# Mutating a nanobody against a Lysobacter FimD/PapC C-terminal domain

The surface covered by this nanobody was a stretch of strands and neighbouring loops, mixing charged side chains, small nonpolar ones and exposed backbone. It belonged to a FimD/PapC C-terminal domain-containing protein from an unclassified Lysobacter. All structures and binding outcomes here were computed, and none was measured experimentally.

Target: MRFSIQKIRAAVLILHDAAGQALPVGTRVHGPGGTDAVVGYDGEVYLESLQDHNDLRIDTPAGACRVRFDYPAHAQGIARIGPLSCAAQVSP

Starting nanobody: QVQLVESGGGLVQPGRSLRLSCAASGYTITYNYMAWYRQAPGKQRELVASIWSSGSANYADSVKGRFTISRDNGKNTVYLQMNSLKPEDTAVYYCNVNESGYWGQGTQVTVSS

The two are predicted to dock like this:
Amino acid sequence: MRFSIQKIRAAVLILHDAAGQALPVGTRVHGPGGTDAVVGYDGEVYLESLQDHNDLRIDTPAGACRVRFDYPAHAQGIARIGPLSCAAQVSP
Amino acid sequence: QVQLVESGGGLVQPGRSLRLSCAASGYTITYNYMAWYRQAPGKQRELVASIWSSGSANYADSVKGRFTISRDNGKNTVYLQMNSLKPEDTAVYYCNVNESGYWGQGTQVTVSS
Repeated sequence: MRFSIQKIRAAVLILHDAAGQALPVGTRVHGPGGTDAVVGYDGEVYLESLQDHNDLRIDTPAGACRVRFDYPAHAQGIARIGPLSCAAQVSP
Repeated sequence: QVQLVESGGGLVQPGRSLRLSCAASGYTITYNYMAWYRQAPGKQRELVASIWSSGSANYADSVKGRFTISRDNGKNTVYLQMNSLKPEDTAVYYCNVNESGYWGQGTQVTVSS
């Protein structure tokens, strides 16, 4: 019989727009495996099941944007990652 | 607000080297995925090199072994060292964060005899 201990890769992301301001409360983040999360105060969003390299889509009132980031090697517990810049494309 | 300013371009002969810089202001590059793109006249903008916050880099096949992307988080700057330049490397080079929709004016690289 073999026991596996799965490492939980969890983090609070700090998400900012192009102006350097926190993304609004209620902004949707498409997390790993299609699990959605919602930005709270100060641009913070909690996510689990993160990979070594992460590429997440974020739906802001100004449009969709992406954040790409690494999960920190040797992290213990919940990592804090950011600020990450998520600058939606502004249509002409 | 958030700005990315490319510099270091110029006119050089084939086989020479250039080092491009991308200075960021209004945000910190430390956690952000950064990339260099290029666009030649009449062509679509293409990814040249990218670098994760860990320092892990990826390159287009056309530049592997010749170009090196690096980051200096303390100077809030991303670099592209371009060695063994060829005429087909002629383009405007842009840096970008997280594939954002913001594009500056870039820096022109011209490789010609």

Numbering runs sequentially along each chain and follows no antibody scheme. Each round mutated the best nanobody so far, called the template, and was compared with it.

## Round 1: Asn98Trp

Owing to Asn98Trp in CDR3, the predicted complex weakened greatly. Asn98 had rested against the target's Val67 and hydrogen-bonded to the backbone of Arg68 and Ser85. The variant had no reliable pose, but a bulky indole probably could not replace the amide's bonds.

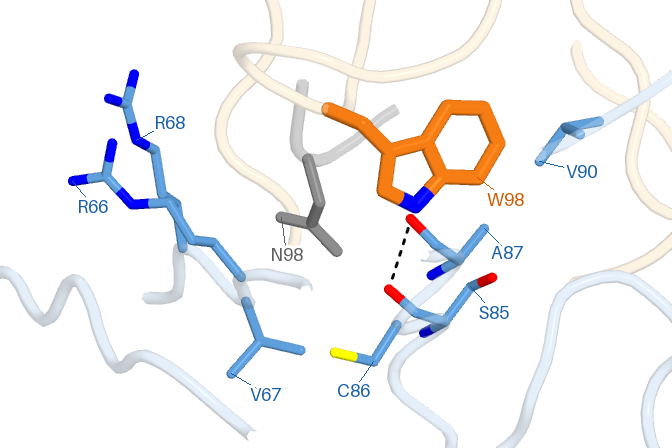
Asn98Trp near the target's Val67, Arg68 and Ser85, with the old side chain gray, the new one orange and target residues blue. The close-ups each come from a single predicted structure, whose polar contacts are dashed; the description keeps to bonds found in a majority of the models.

## Round 2: Tyr31Arg

With Tyr31Arg in CDR1, the nanobody was a much looser predicted binder than the template. The tyrosine had lain against the target's Ile81 and Gly82, an uncharged patch that may suit a ring better than a flexible cation. The variant could not be placed with confidence.

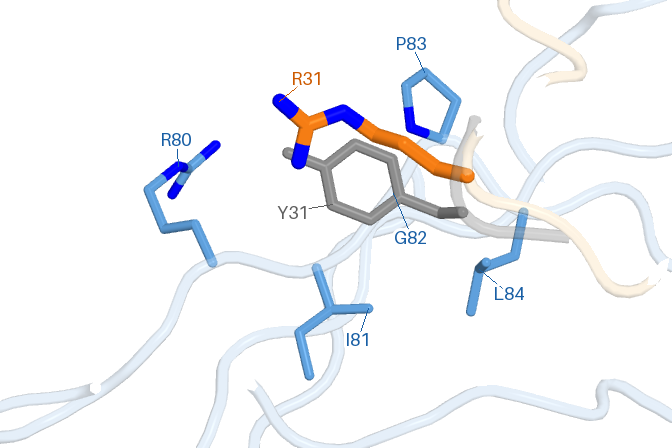
Tyr31Arg beside the target's Ile81 and Gly82.

## Round 3: Asn98Gln

Judged against the template, Asn98Gln conferred improved predicted binding and was carried forward. Glutamine kept the hydrogen bond to the target's Arg68 backbone, gave up the one to Ser85, and packed against Val67, Arg68 and Ser85. Its extra methylene apparently filled the site better while retaining an amide, although the binder's Glu99 lost its salt bridge to the target's Arg66.

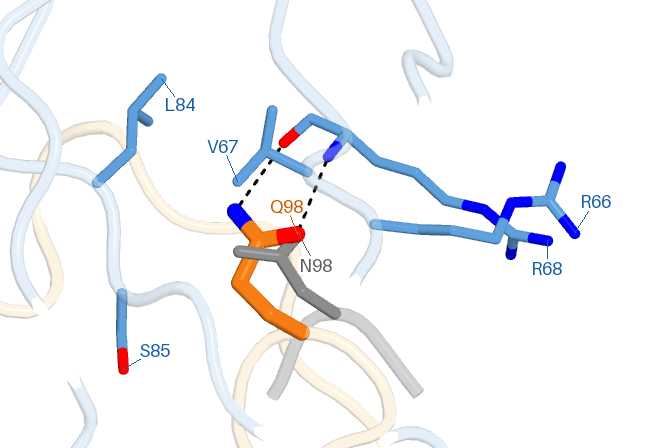
Asn98Gln among the target's Val67, Arg68 and Ser85.

## Round 4: Gln98Met

As for Gln98Met, the modelled nanobody ended up binding far worse, with no dependable pose. Methionine is close to glutamine in size but cannot donate a hydrogen bond to the target's Arg68 backbone, which suggested that filling the space was not enough.

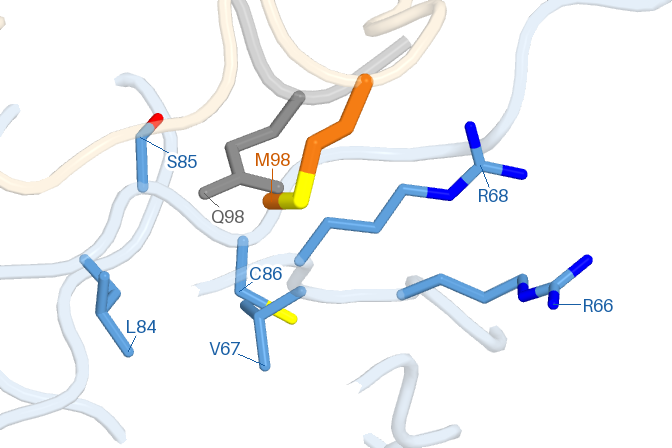
Gln98Met laid onto the template's pose, near the target's Val67, Arg68 and Ser85.

## Round 5: Trp52Arg and Gln98Trp

Introduced together, Trp52Arg and Gln98Trp were a major setback for predicted binding. In CDR2, Trp52 had covered the target's His53, Asn54, Arg68, Phe69 and Asp70, while Gln98 had supplied its backbone bond. No trustworthy pose emerged. Trp98 had already been very damaging alone, so the effect of Arg52 remained unknown.

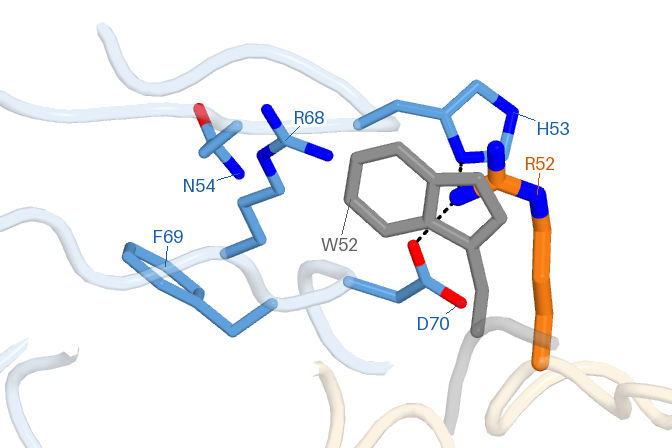
Trp52Arg near the target's His53, Asn54, Arg68, Phe69 and Asp70.

## Round 6: Ser100Pro and Tyr102Ser

For predicted binding, Ser100Pro with Tyr102Ser in CDR3 was very harmful. Ser100 had grazed the target's Ala87 and Ala88, and Tyr102 had leaned on Ala18. The variant's placement was uncertain. Proline may have distorted the loop, or the lost ring may have mattered.

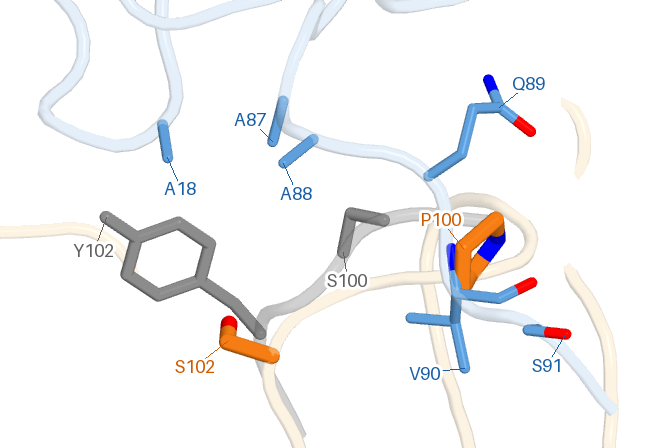
Ser100Pro and Tyr102Ser laid onto the template's pose, near the target's Ala18, Ala87 and Ala88.

## Round 7: Gly101Asn

With Gly101Asn in CDR3, the predicted complex held about as before, and the template was retained. A backbone hydrogen bond to the target's Ala88 gave way to faint contact with Ala87 and Ala88, so that bond seemed dispensable.

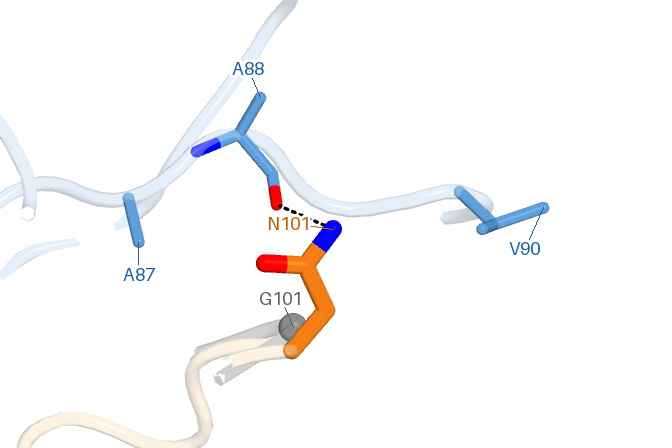
Gly101Asn beside the target's Ala87 and Ala88.

## Round 8: Ser100Phe

Ser100Phe made a looser predicted binder than the template. Where serine had skimmed the target's Ala87 and Ala88, phenylalanine packed against Gln89. That polar neighbour may have offered little reward for a large hydrophobic ring.

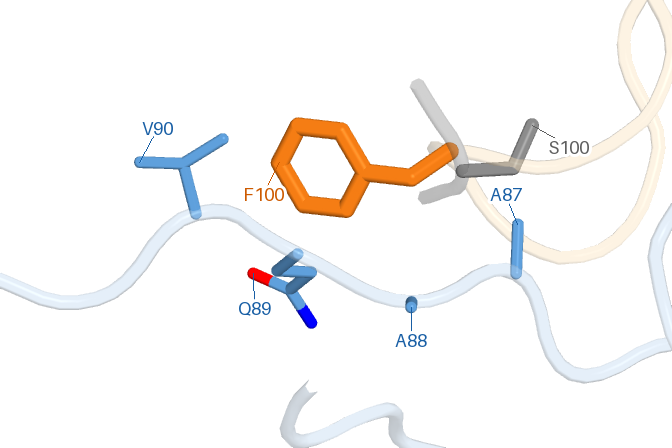
Ser100Phe near the target's Ala87, Ala88 and Gln89.

## Round 9: Tyr27His and Tyr33Trp

Judged against the template, Tyr27His and Tyr33Trp in CDR1 improved predicted binding, and both were kept. Tyr27 had made no consistent contact, whereas the smaller histidine settled against the target's Pro83, Leu84 and Ser85. Trp33 still packed on the target's Arg68, as aromatic rings often do with arginine, but a backbone-to-backbone bond replaced tyrosine's side-chain hydrogen bond.

The binder's Val2 also regained a backbone bond to the target's Ala18, and Glu99 its salt bridge to Arg66. Neither mutation could be credited alone.

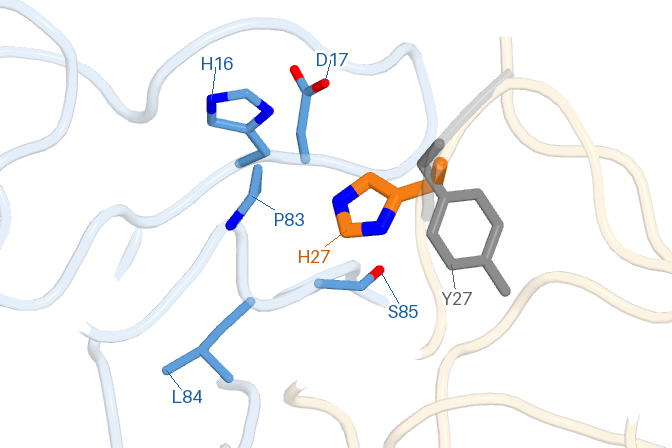
Tyr27His beside the target's Pro83, Leu84 and Ser85.

## Round 10: Gln98Asn and Glu99Gly

As for Gln98Asn with Glu99Gly, the modelled nanobody bound about as well as before, and neither was adopted. Asn98 bonded to the target's backbone at Arg68 and Ser85. Gly99 gave up salt bridges to the target's Arg66 and Arg68 but made a backbone bond to Gln89, and the binder's Tyr31 gained contact with Pro83. The salt bridges thus appeared replaceable, at least in this pairing.

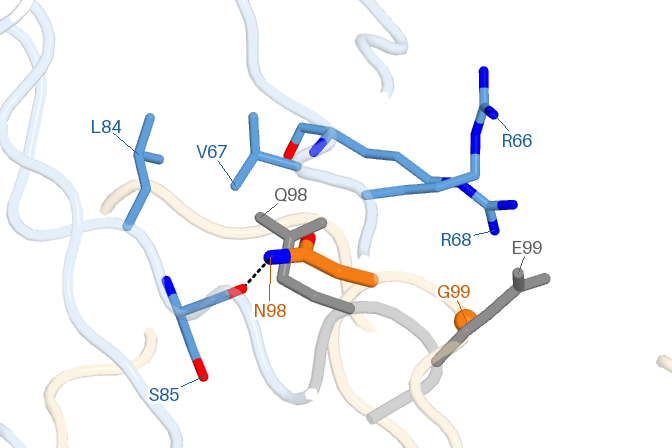
Gln98Asn and Glu99Gly near the target's Arg66, Val67, Arg68 and Ser85.

## Round 11: Trp33Leu

Introduced into this binder, Trp33Leu was a severe setback for predicted binding. Leucine kept both the backbone bond and the packing with the target's Arg68, but it offered no aromatic face to the guanidinium, which may have been the cost. The binder's His27 and Tyr31 gained contacts, while Asn32, Trp52 and Ser53 lost ones with the target's Pro83, Asn54 and Asp70, respectively.

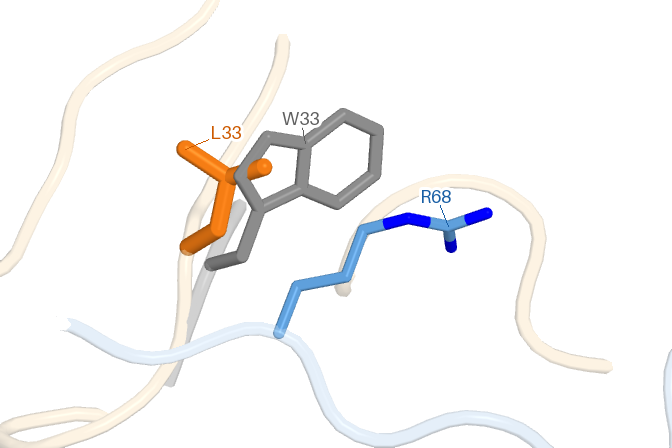
Trp33Leu against the target's Arg68.

## Round 12: Ser53Asn, Ser56Thr and Tyr102Asp

For predicted binding, the combination of Ser53Asn and Ser56Thr in CDR2 with Tyr102Asp was beneficial, and it became the template. Asn53 only brushed the target's Asp70, to which serine had hydrogen-bonded. Position 56 stayed in slight contact with the target's His53, and position 102 traded a light touch on Val90 for one on Ala18. The binder's Val2 lost its packing on Ala18, and Glu99 its bridge to Arg66. These contacts did not explain the gain.

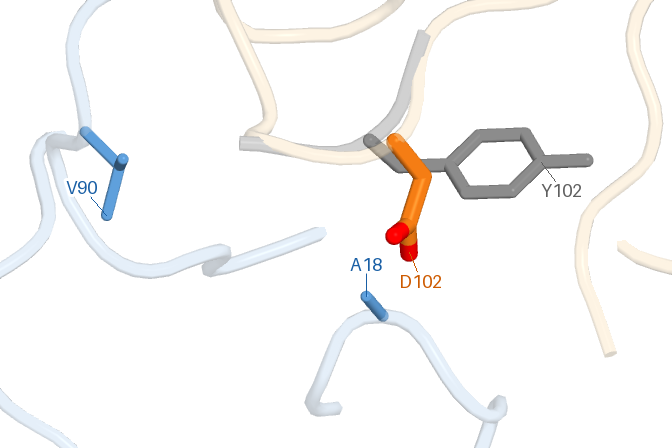
Tyr102Asp near the target's Ala18 and Val90.

## Round 13: Gly101Glu

Owing to Gly101Glu, the predicted complex weakened. Glycine had hardly met the target's Ala87 and Ala88, while glutamate reached Gln89. The binder's Asn53 and Ser54 gained contacts with Asp70, but its framework Gln1 lost a backbone bond to the target's Ala19. Since asparagine had been tolerated here, glutamate's length or charge was the likelier problem.

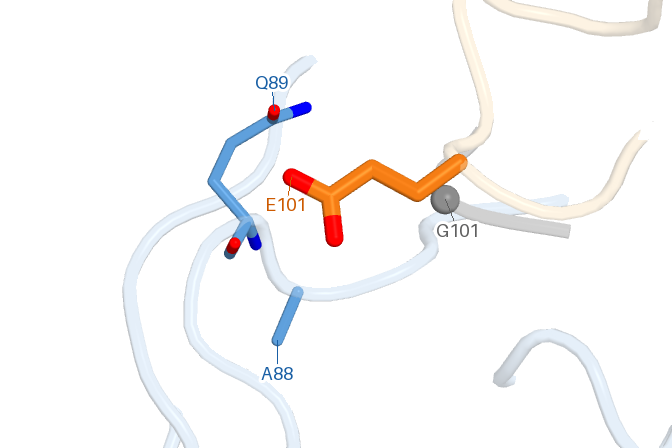
Gly101Glu beside the target's Ala88 and Gln89.

## Round 14: Asn32Arg

With Asn32Arg in CDR1, the nanobody was a far looser predicted binder. Asparagine had bonded to the target's backbone at both Pro83 and Ser85. Arginine still packed on Leu84 but kept only the Pro83 bond. Its length seemingly displaced the loop: the binder's Tyr31 moved from the target's Gly82 toward Asp70 and Pro72, and Thr28 left Pro83.

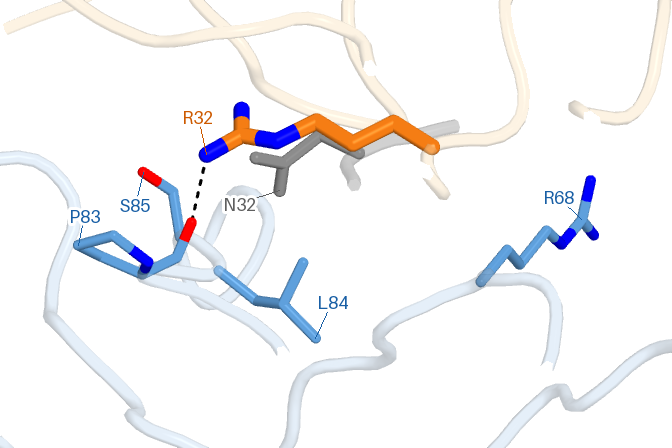
Asn32Arg beside the target's Pro83, Leu84 and Ser85.

## Round 15: Tyr31Trp, Glu99Ile and Asp102Asn

Judged against the template, Tyr31Trp, Glu99Ile and Asp102Asn conferred greatly diminished predicted binding. Trp31 kept the packing on the target's Ile81 and Gly82, added Pro72 and Leu84, and bonded to the Gly82 backbone. Ile99 replaced the salt bridge to the target's Arg68 with packing, and Asn102 lost the faint contact with Ala18. The binder's Gln1 and Ser54 also lost backbone bonds, while Asn53 gained contacts. The larger ring's extra contacts did not rescue the set, and no single mutation could be blamed.

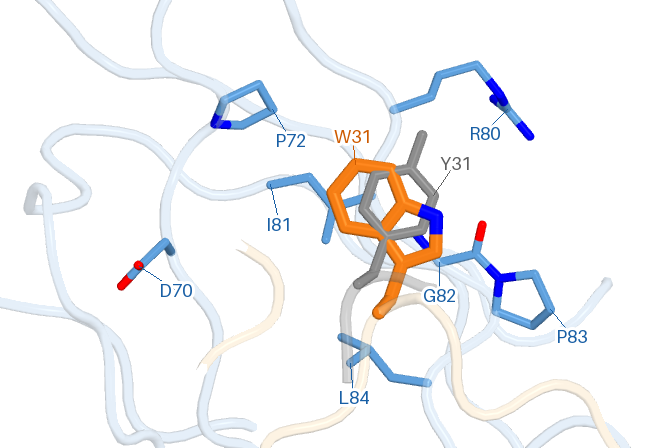
Tyr31Trp among the target's Pro72, Ile81, Gly82 and Leu84.

## Round 16: Tyr31Lys

As for Tyr31Lys, the modelled nanobody ended up binding much worse. Lysine lost tyrosine's packing on the target's Ile81 and only skimmed Gly82, Pro83 and Leu84. The binder's Gln1, Thr28 and Trp33 also lost contacts. Like arginine, a flexible cation seemed a poor substitute for the ring.

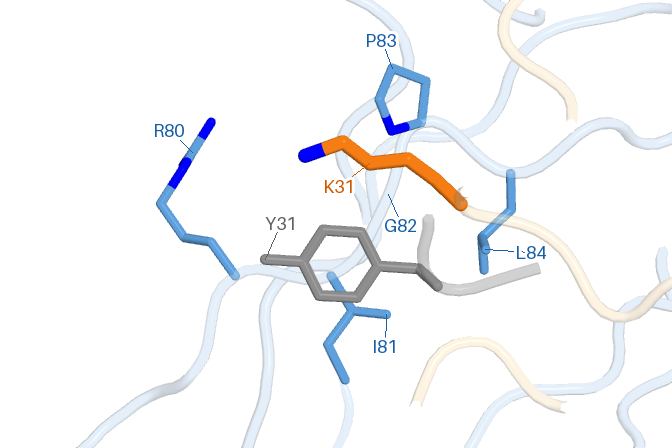
Tyr31Lys near the target's Ile81, Gly82, Pro83 and Leu84.

## The final design and what the target wants

The best design came from round 12 and carried Tyr27His, Tyr33Trp, Ser53Asn, Ser56Thr, Asn98Gln and Tyr102Asp. It was predicted to bind far better than the start, with a confidently modelled interface.

Final nanobody: QVQLVESGGGLVQPGRSLRLSCAASGHTITYNWMAWYRQAPGKQRELVASIWNSGTANYADSVKGRFTISRDNGKNTVYLQMNSLKPEDTAVYYCNVQESGDWGQGTQVTVSS

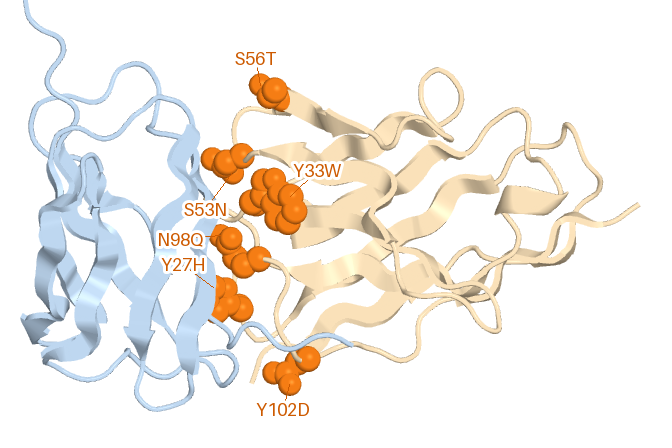
The whole final complex, with the target pale blue, the binder pale orange and side chains that differ from the start as orange spheres.

The predictions favored amides facing the target's exposed backbone: the binder's Gln98 at Arg68, and Asn32 at Pro83 and Ser85. They also favored aromatic packing, with Tyr31 on the target's Ile81 and Gly82, and Trp33 on Arg68. His27, which arrived with Trp33, lay against the target's Pro83 and Ser85. The binder's Trp52 spread over the strands and Ser54 bonded to the target's Asp70, though neither was tested alone. Glu99 paired with the target's Arg68 but appeared less essential.

The predictions disfavored tryptophan or methionine at binder position 98, arginine or lysine at 31, arginine at 32 and leucine at 33. At the edge of CDR3, small residues were preferred to phenylalanine at 100 or glutamate at 101, even though both larger side chains reached the target.